# Side-chain replacements in a minibinder against sulfhydrogenase 2 subunit gamma

The target is the FAD-binding FR-type domain of *Pyrococcus furiosus* sulfhydrogenase 2 subunit gamma.

Target sequence: YRSYDARIIEVKELTSREKLFSLKFLDNEIEENFTFKPGQFVIVDIRGFGEFPISLCSSPTRRPIQLCIRRVGRMTKFIHKMNEGDIIGIRGPYGNGFPM

Starting binder: MDKYKYLKLFNLEIEKNGKIYEYPASQFSELSIEETAKILEKNFKQGFKKYKVKVTYERIVKI

The predicted pose of the binder on its target:
């Protein structure tokens, strides 16, 4: 499984420590076909810096895909400094999902 | 009812070589907080099989 480039298209502050990142894959076929189940997670890849796991918080049937990221450590502090227009890599989804 | 209005927020801990790494986690769920945490823990463990994984509840936010 390869990492796919996604653009941060919106950053919303939910609280002093939580930001909601809205993403759109650069490749339209990936954007149209990316699917996930509740309970799954992705790996965010920040080129030249590292990667970290994050759960998918948006509805599987809605766009844009969103990540809710609390500032807790080195990787999340770094992404909190990123802006709309910046590119991140997304690998996954991983996990078997959530029972109904 | 729209089950995608309230997002449960959790803390993910992964222990690698005696060092604890913390990451955020979140999930929409109609299950209890405890059941949701256990399921997320199982899903993360599937991707981090070599390591100790723990998921703890933080709070709920409205989106």
């Amino acid at each position: 499984y390869r990492s796919y480039d996604a653009r941060i298209i919106e950053v919303k502050e939910l609280t002093s420590r939580e930001k909601l990142f809205s993403l759109k894959f650069l490749d339209n076929e990936i954007e149209e076909n990316f699917t996930f189940k509740p309970g799954q997670f992705v790996i965010v890849d920040i080129r030249g810096f590292g990667e970290f796991p994050i759960s998918l918080c948006s509805s599987p049937t809605r766009r844009p895909i969103q990540l809710c990221i609390r500032r807790v450590g080195r990787m999340t502090k770094f992404i909190h400094k990123m802006n709309e227009g910046d590119i991140i890599g997304i690998r996954g989804p991983y996990g078997n999902g959530f029972p109904m | 009812m729209d089950k995608y209005k309230y997002l449960k927020l959790f803390n993910l801990e992964i222990e690698k070589n005696g060092k604890i790494y913390e990451y955020p986690a979140s999930q929409f769920s109609e299950l209890s907080i405890e059941e949701t945490a256990k399921i997320l823990e199982k899903n993360f463990k599937q991707g981090f099989k070599k390591y100790k994984v723990k998921v703890t509840y933080e709070r709920i936010v409205k989106i």

All structures and binding effects here are computed, and only experiments could confirm them.

## p.Tyr23Leu

The replacement p.Tyr23Leu gives a large predicted loss against the starting design. Tyr23, on binder strand 2, lies against target Phe52 and Pro53; with leucine there, the binder cannot be placed reliably. Aromatic rings pair well with phenylalanine and proline, so the flat ring may supply something that hydrophobicity alone does not.

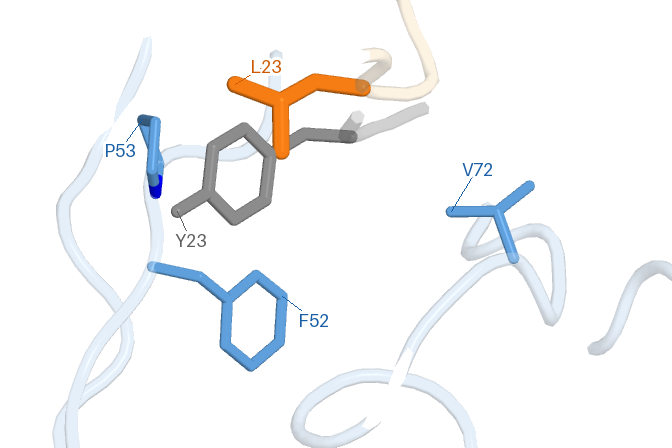
Binder p.Tyr23Leu, with the old side chain gray, the new one orange, and target Phe52, Pro53 and Val72 blue. Only one of the repeated predictions is pictured each time, with dashes for its possible hydrogen bonds; the description keeps to bonds found in a majority of the models.

## p.Leu7Arg + p.Ala25Arg

Together, p.Leu7Arg + p.Ala25Arg rank far worse. Binder Leu7, on strand 1, contacts target Cys57 and Cys68, while binder Ala25, on strand 2, just grazes target Ser55. The variant has no dependable binding geometry. Long, charged side chains may fit poorly here, but neither can be blamed individually.

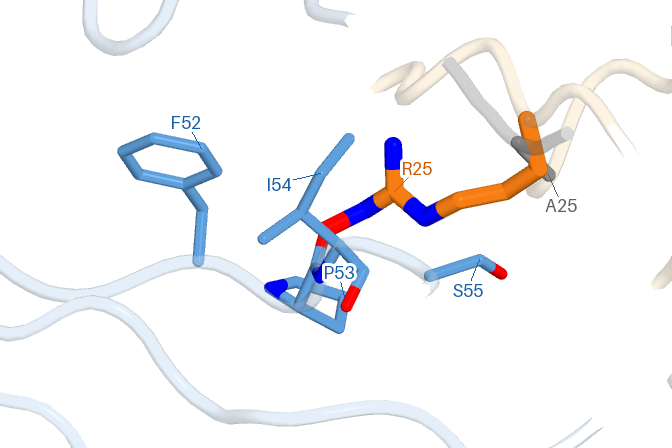
Binder p.Ala25Arg beside target Phe52, Pro53, Ile54 and Ser55.

## p.Leu7Phe

The predicted effect of p.Leu7Phe is negative. The binder's placement becomes uncertain, so the ring's contacts are unknown. Since phenylalanine is also hydrophobic, the surface at target Cys57 and Cys68 may prefer leucine's size and shape.

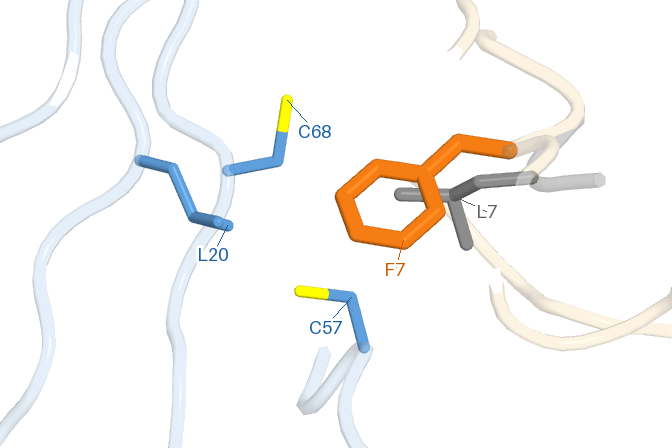
Binder p.Leu7Phe with target Leu20, Cys57 and Cys68.

## p.Asn11Asp + p.Tyr23Val

Combining p.Asn11Asp + p.Tyr23Val is computed to be strongly unfavorable. Binder Asn11, on strand 1, hydrogen-bonds to target Arg70. Aspartate could in principle form a salt bridge there, but no trustworthy complex emerges. Losing the binder's Tyr23 ring could explain the result, leaving the aspartate's effect unresolved.

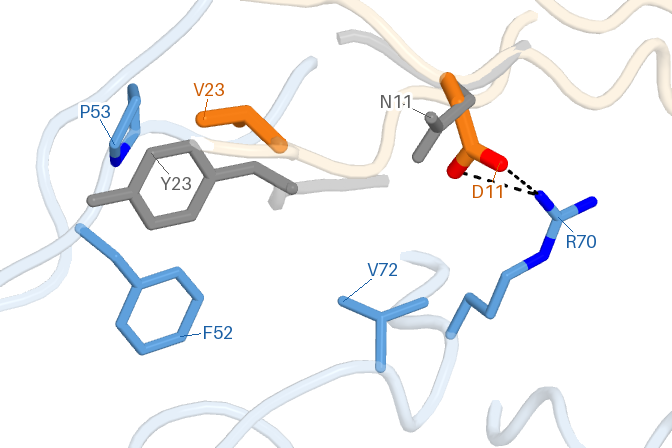
Binder p.Asn11Asp + p.Tyr23Val with target Phe52, Pro53, Arg70 and Val72.

## p.Tyr23Gln + p.Phe48Val

A large predicted loss follows p.Tyr23Gln + p.Phe48Val. Binder Phe48 reaches from a loop to target Phe41 and Pro53, sharing that proline with binder Tyr23. Removing both rings presumably uncovers this hydrophobic patch, though the modelled arrangement is too uncertain to show it.

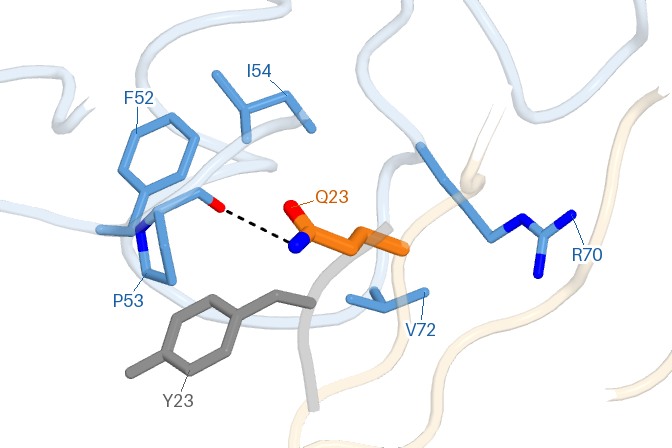
Binder p.Tyr23Gln near target Phe52, Pro53, Ile54, Arg70 and Val72.

## p.Leu9Asp

The p.Leu9Asp variant ranks worse. Leu9, on binder strand 1, rests against target Glu18. Aspartate would bring one negative charge close to another, so repulsion is plausible, but there is no reliable structure to check.

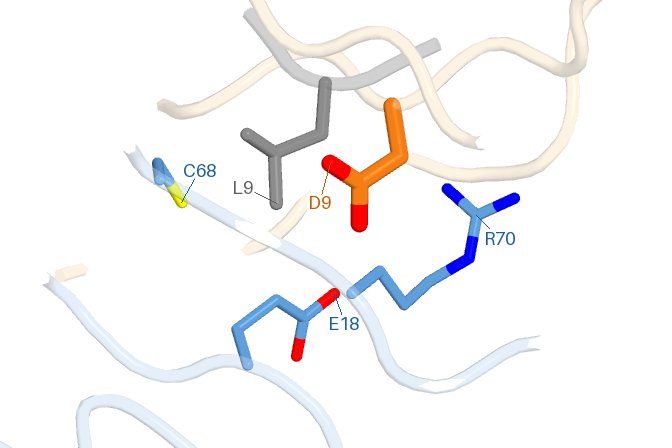
Binder p.Leu9Asp with target Glu18, Cys68 and Arg70.

## p.Ala25Ser

Adding a hydroxyl through p.Ala25Ser is predicted to be harmful. Serine turns a marginal contact with target Ser55 into a hydrogen bond, and binder Asn43 gains one to the target Gly39 backbone. However, binder Ser26 loses its backbone hydrogen bond to target Ser55, and binder Asn11 and Leu31 let go of target Arg70 and Phe98, respectively. The new bonds apparently do not repay that rearrangement.

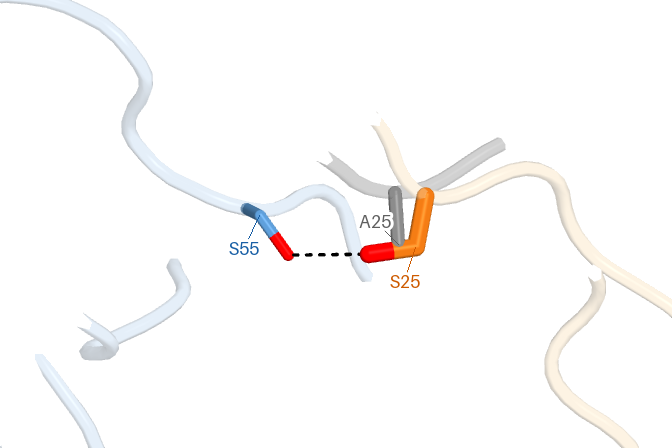
Binder p.Ala25Ser beside target Ser55.

## p.Gln46Thr

With p.Gln46Thr, the predicted effect is about neutral. Gln46, on the binder's helix, touches target Asn96 and hydrogen-bonds to its backbone. Threonine makes equivalent contacts with neighboring target Gly95, which looks like an even trade. The starting design remains the running best.

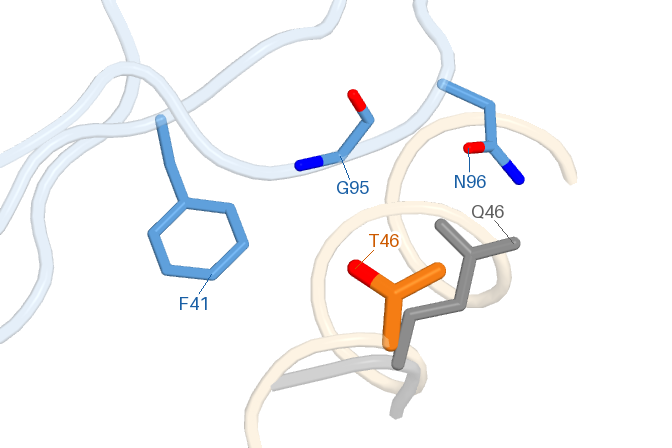
Binder p.Gln46Thr with target Phe41, Gly95 and Asn96.

## p.Ile39Leu + p.Arg59Gly

The pair p.Ile39Leu + p.Arg59Gly brings a predicted gain and becomes the running best. On the binder's helix, Leu39 meets target Phe98 and Pro99, as isoleucine does. On strand 3, Gly59 gives up arginine's hydrogen bond to target Thr15 and salt bridge with target Glu18.

Elsewhere, target Phe98 gains binder Leu40 while losing binder Ser29 and Leu31. Binder Val61 reaches target Leu14, and binder Asn11 loses its bond to target Arg70. Better hydrophobic packing may outweigh the polar losses, but neither replacement is tested alone.

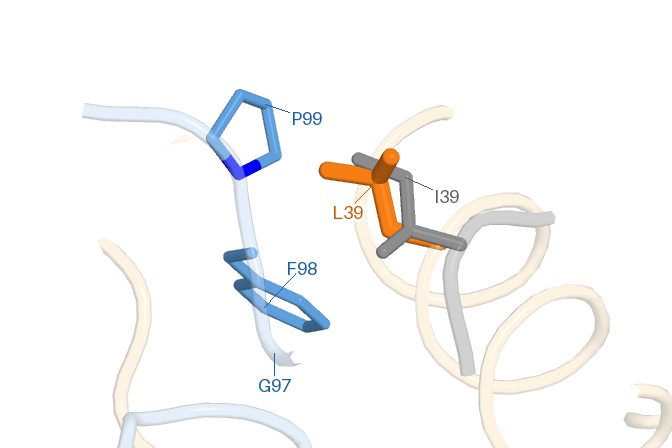
Binder p.Ile39Leu with target Gly97, Phe98 and Pro99.

## p.Tyr23Arg + p.Phe28Tyr

Against the new running best, p.Tyr23Arg + p.Phe28Tyr rank far worse. Arginine removes the ring facing target Phe52 and Pro53, while tyrosine adds a hydroxyl to the binder loop residue touching target Cys57. No convincing binding mode results. Position 23 is the likelier culprit, given the earlier leucine result.

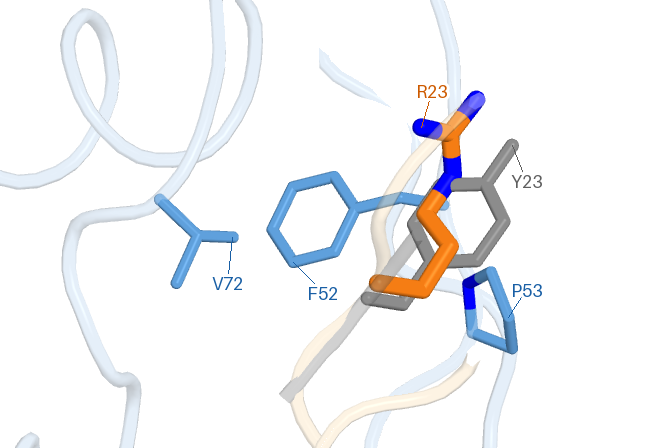
Binder p.Tyr23Arg near target Phe52, Pro53 and Val72.

## p.Gln46Tyr

The replacement p.Gln46Tyr is computed to be unfavorable. Tyrosine still touches target Gly95 and Asn96 but lacks the hydrogen bond to the Asn96 backbone, and binder Leu12 loses contact with target Pro53. Threonine keeps a bond to this loop's backbone and is predicted to be harmless, suggesting that such a bond matters more than bulk.

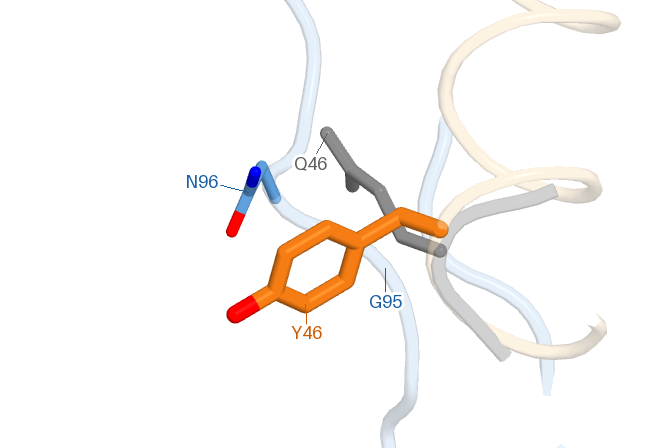
Binder p.Gln46Tyr beside target Gly95 and Asn96.

## p.Phe28Pro

The p.Phe28Pro variant ranks better and is carried forward. Proline keeps the contact with target Cys57, while binder Gln27 loses its hydrogen bond to the target Gly39 backbone. These contacts do not explain the gain. Proline's restricted backbone might steady the loop following strand 2.

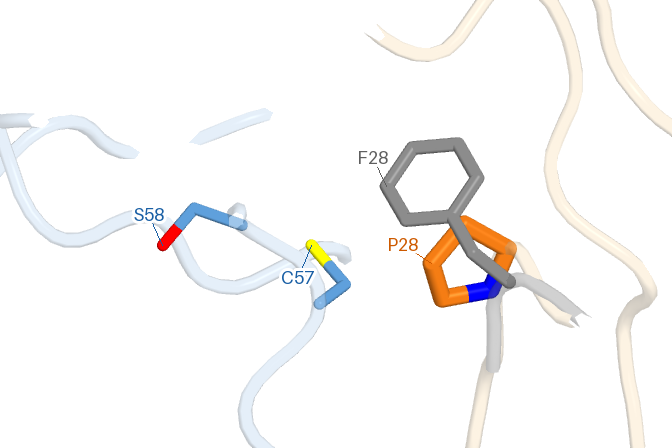
Binder p.Phe28Pro with target Cys57 and Ser58.

## p.Ile14Thr + p.Asn43Val

For p.Ile14Thr + p.Asn43Val, the predicted effect is strongly negative. Binder Ile14, on strand 1, only brushes target Pro53. Binder Asn43, on the helix, nestles against target Gly39 and Gly97 and hydrogen-bonds to the backbone of target Asn96 and Gly97. Valine's side chain cannot make those bonds, a likely cause, although the replacements are not separated and the new complex is poorly defined.

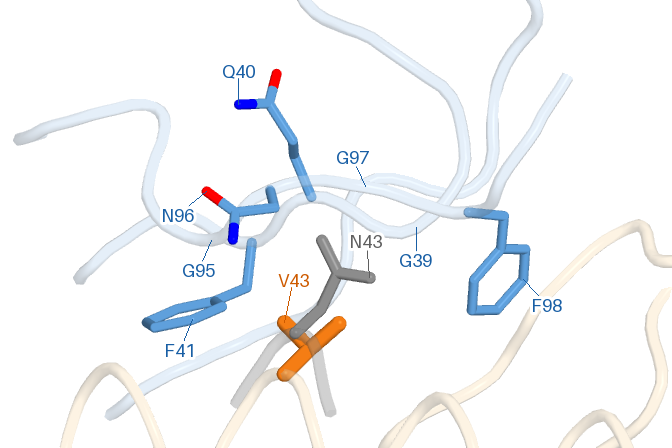
Binder p.Asn43Val among target Gly39, Gln40, Phe41, Gly95, Asn96, Gly97 and Phe98.

## p.Ser26Ala + p.Ile33Gly

Making p.Ser26Ala + p.Ile33Gly is predicted to be helpful, and both join the running best. Ala26, on binder strand 2, retains the backbone hydrogen bond to target Ser55 and adds contact with target Cys68, whose fairly nonpolar side chain may suit a methyl group. Binder position 33, on the helix, has no persistent target contact before or after, but an indirect contribution remains possible.

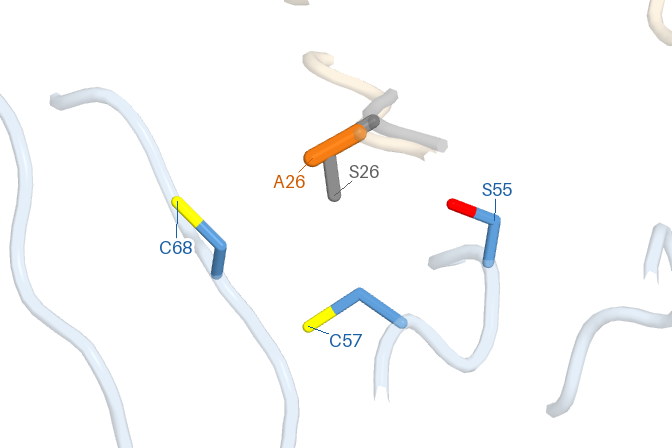
Binder p.Ser26Ala with target Ser55, Cys57 and Cys68.

## p.Leu40Lys + p.Phe44Leu

The helix replacements p.Leu40Lys + p.Phe44Leu produce a large predicted loss. Binder Lys40 still touches target Phe98, but binder Leu44 loses phenylalanine's contact with target Phe41. Strand 2 loosens too: binder Pro24 leaves target Ile69, and binder Ala26 and Gln27 lose hydrogen bonds to target Ser55 and Leu56, respectively.

New contacts from binder Met1, Glu30 and Thr36 to target Arg62, Met100 and Phe98, respectively, do not appear to compensate. A less hydrophobic helix face may let the whole binder shift.

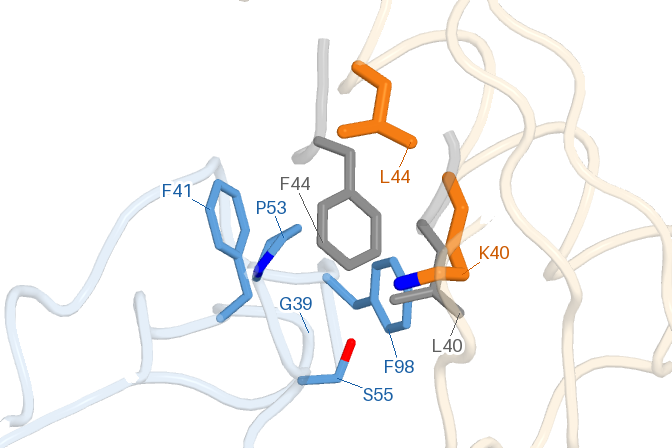
Binder p.Leu40Lys + p.Phe44Leu with target Gly39, Phe41, Pro53, Ser55 and Phe98.

## p.Asp2His + p.Gln27Tyr

The variant carrying p.Asp2His + p.Gln27Tyr ranks worse. In the binder's N-terminal loop, Asp2 hydrogen-bonds to target Ser59 and Thr61, whereas histidine finds no lasting partner. Binder Tyr27 keeps contact with target Phe98 and adds target Pro38 and Gly39, but forfeits glutamine's bond to the target Leu56 backbone. Binder Leu12 also regains target Pro53. The lost hydrogen bonds may outweigh the added packing, with each replacement's share unknown.

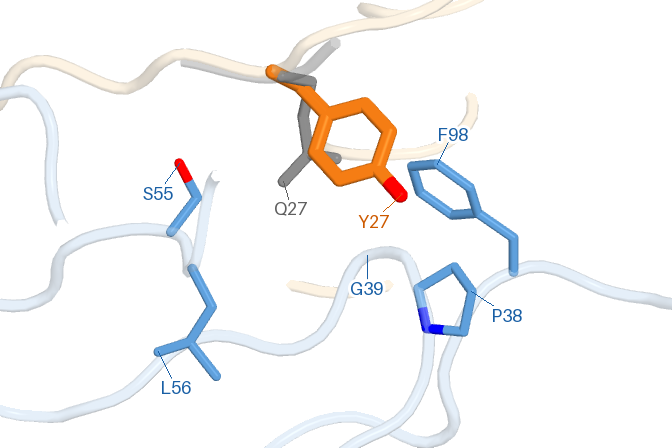
Binder p.Gln27Tyr near target Pro38, Gly39, Ser55, Leu56 and Phe98.

## The final design and what this target wants

The overall best carries p.Ser26Ala + p.Phe28Pro + p.Ile33Gly + p.Ile39Leu + p.Arg59Gly. It ranks far better than the start, and its interface is predicted with confidence.

Final binder: MDKYKYLKLFNLEIEKNGKIYEYPAAQPSELSGEETAKLLEKNFKQGFKKYKVKVTYEGIVKI

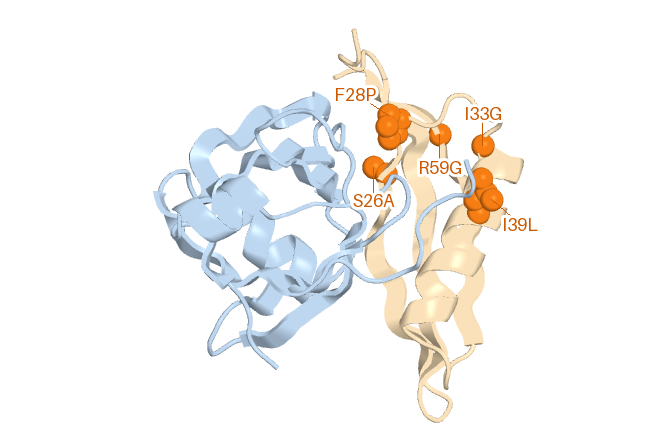
The final complex, with the target pale blue, the binder pale orange, and side chains that differ from the start as orange spheres.

The predictions favor aromatic cover over target Phe41, Phe52 and Pro53, supplied by binder Tyr23, Phe44 and Phe48. Evidence is strongest for Tyr23, since every variant lacking it ranks far worse. They also favor compact nonpolar binder residues (Leu7, Ala26, Pro28) around target Cys57 and Cys68, and binder leucines 39 and 40 beside target Phe98.

The favored polar contacts largely involve backbone atoms. Binder Ala26 bonds through its own backbone to target Ser55, while binder Gln27, Asn43 and Gln46 bond to the target's backbone, with threonine tolerated at 46. Binder Asp2 adds hydrogen bonds to target Ser59 and Thr61, and binder Glu58 pairs with target Arg70.

The predictions argue against extra bulk at binder position 7, an acid at 9, enlarging Ala25, weakening the helix's hydrophobic face, and trading hydrogen bonds to the target's backbone for larger rings. Preferences drawn from paired replacements remain tentative.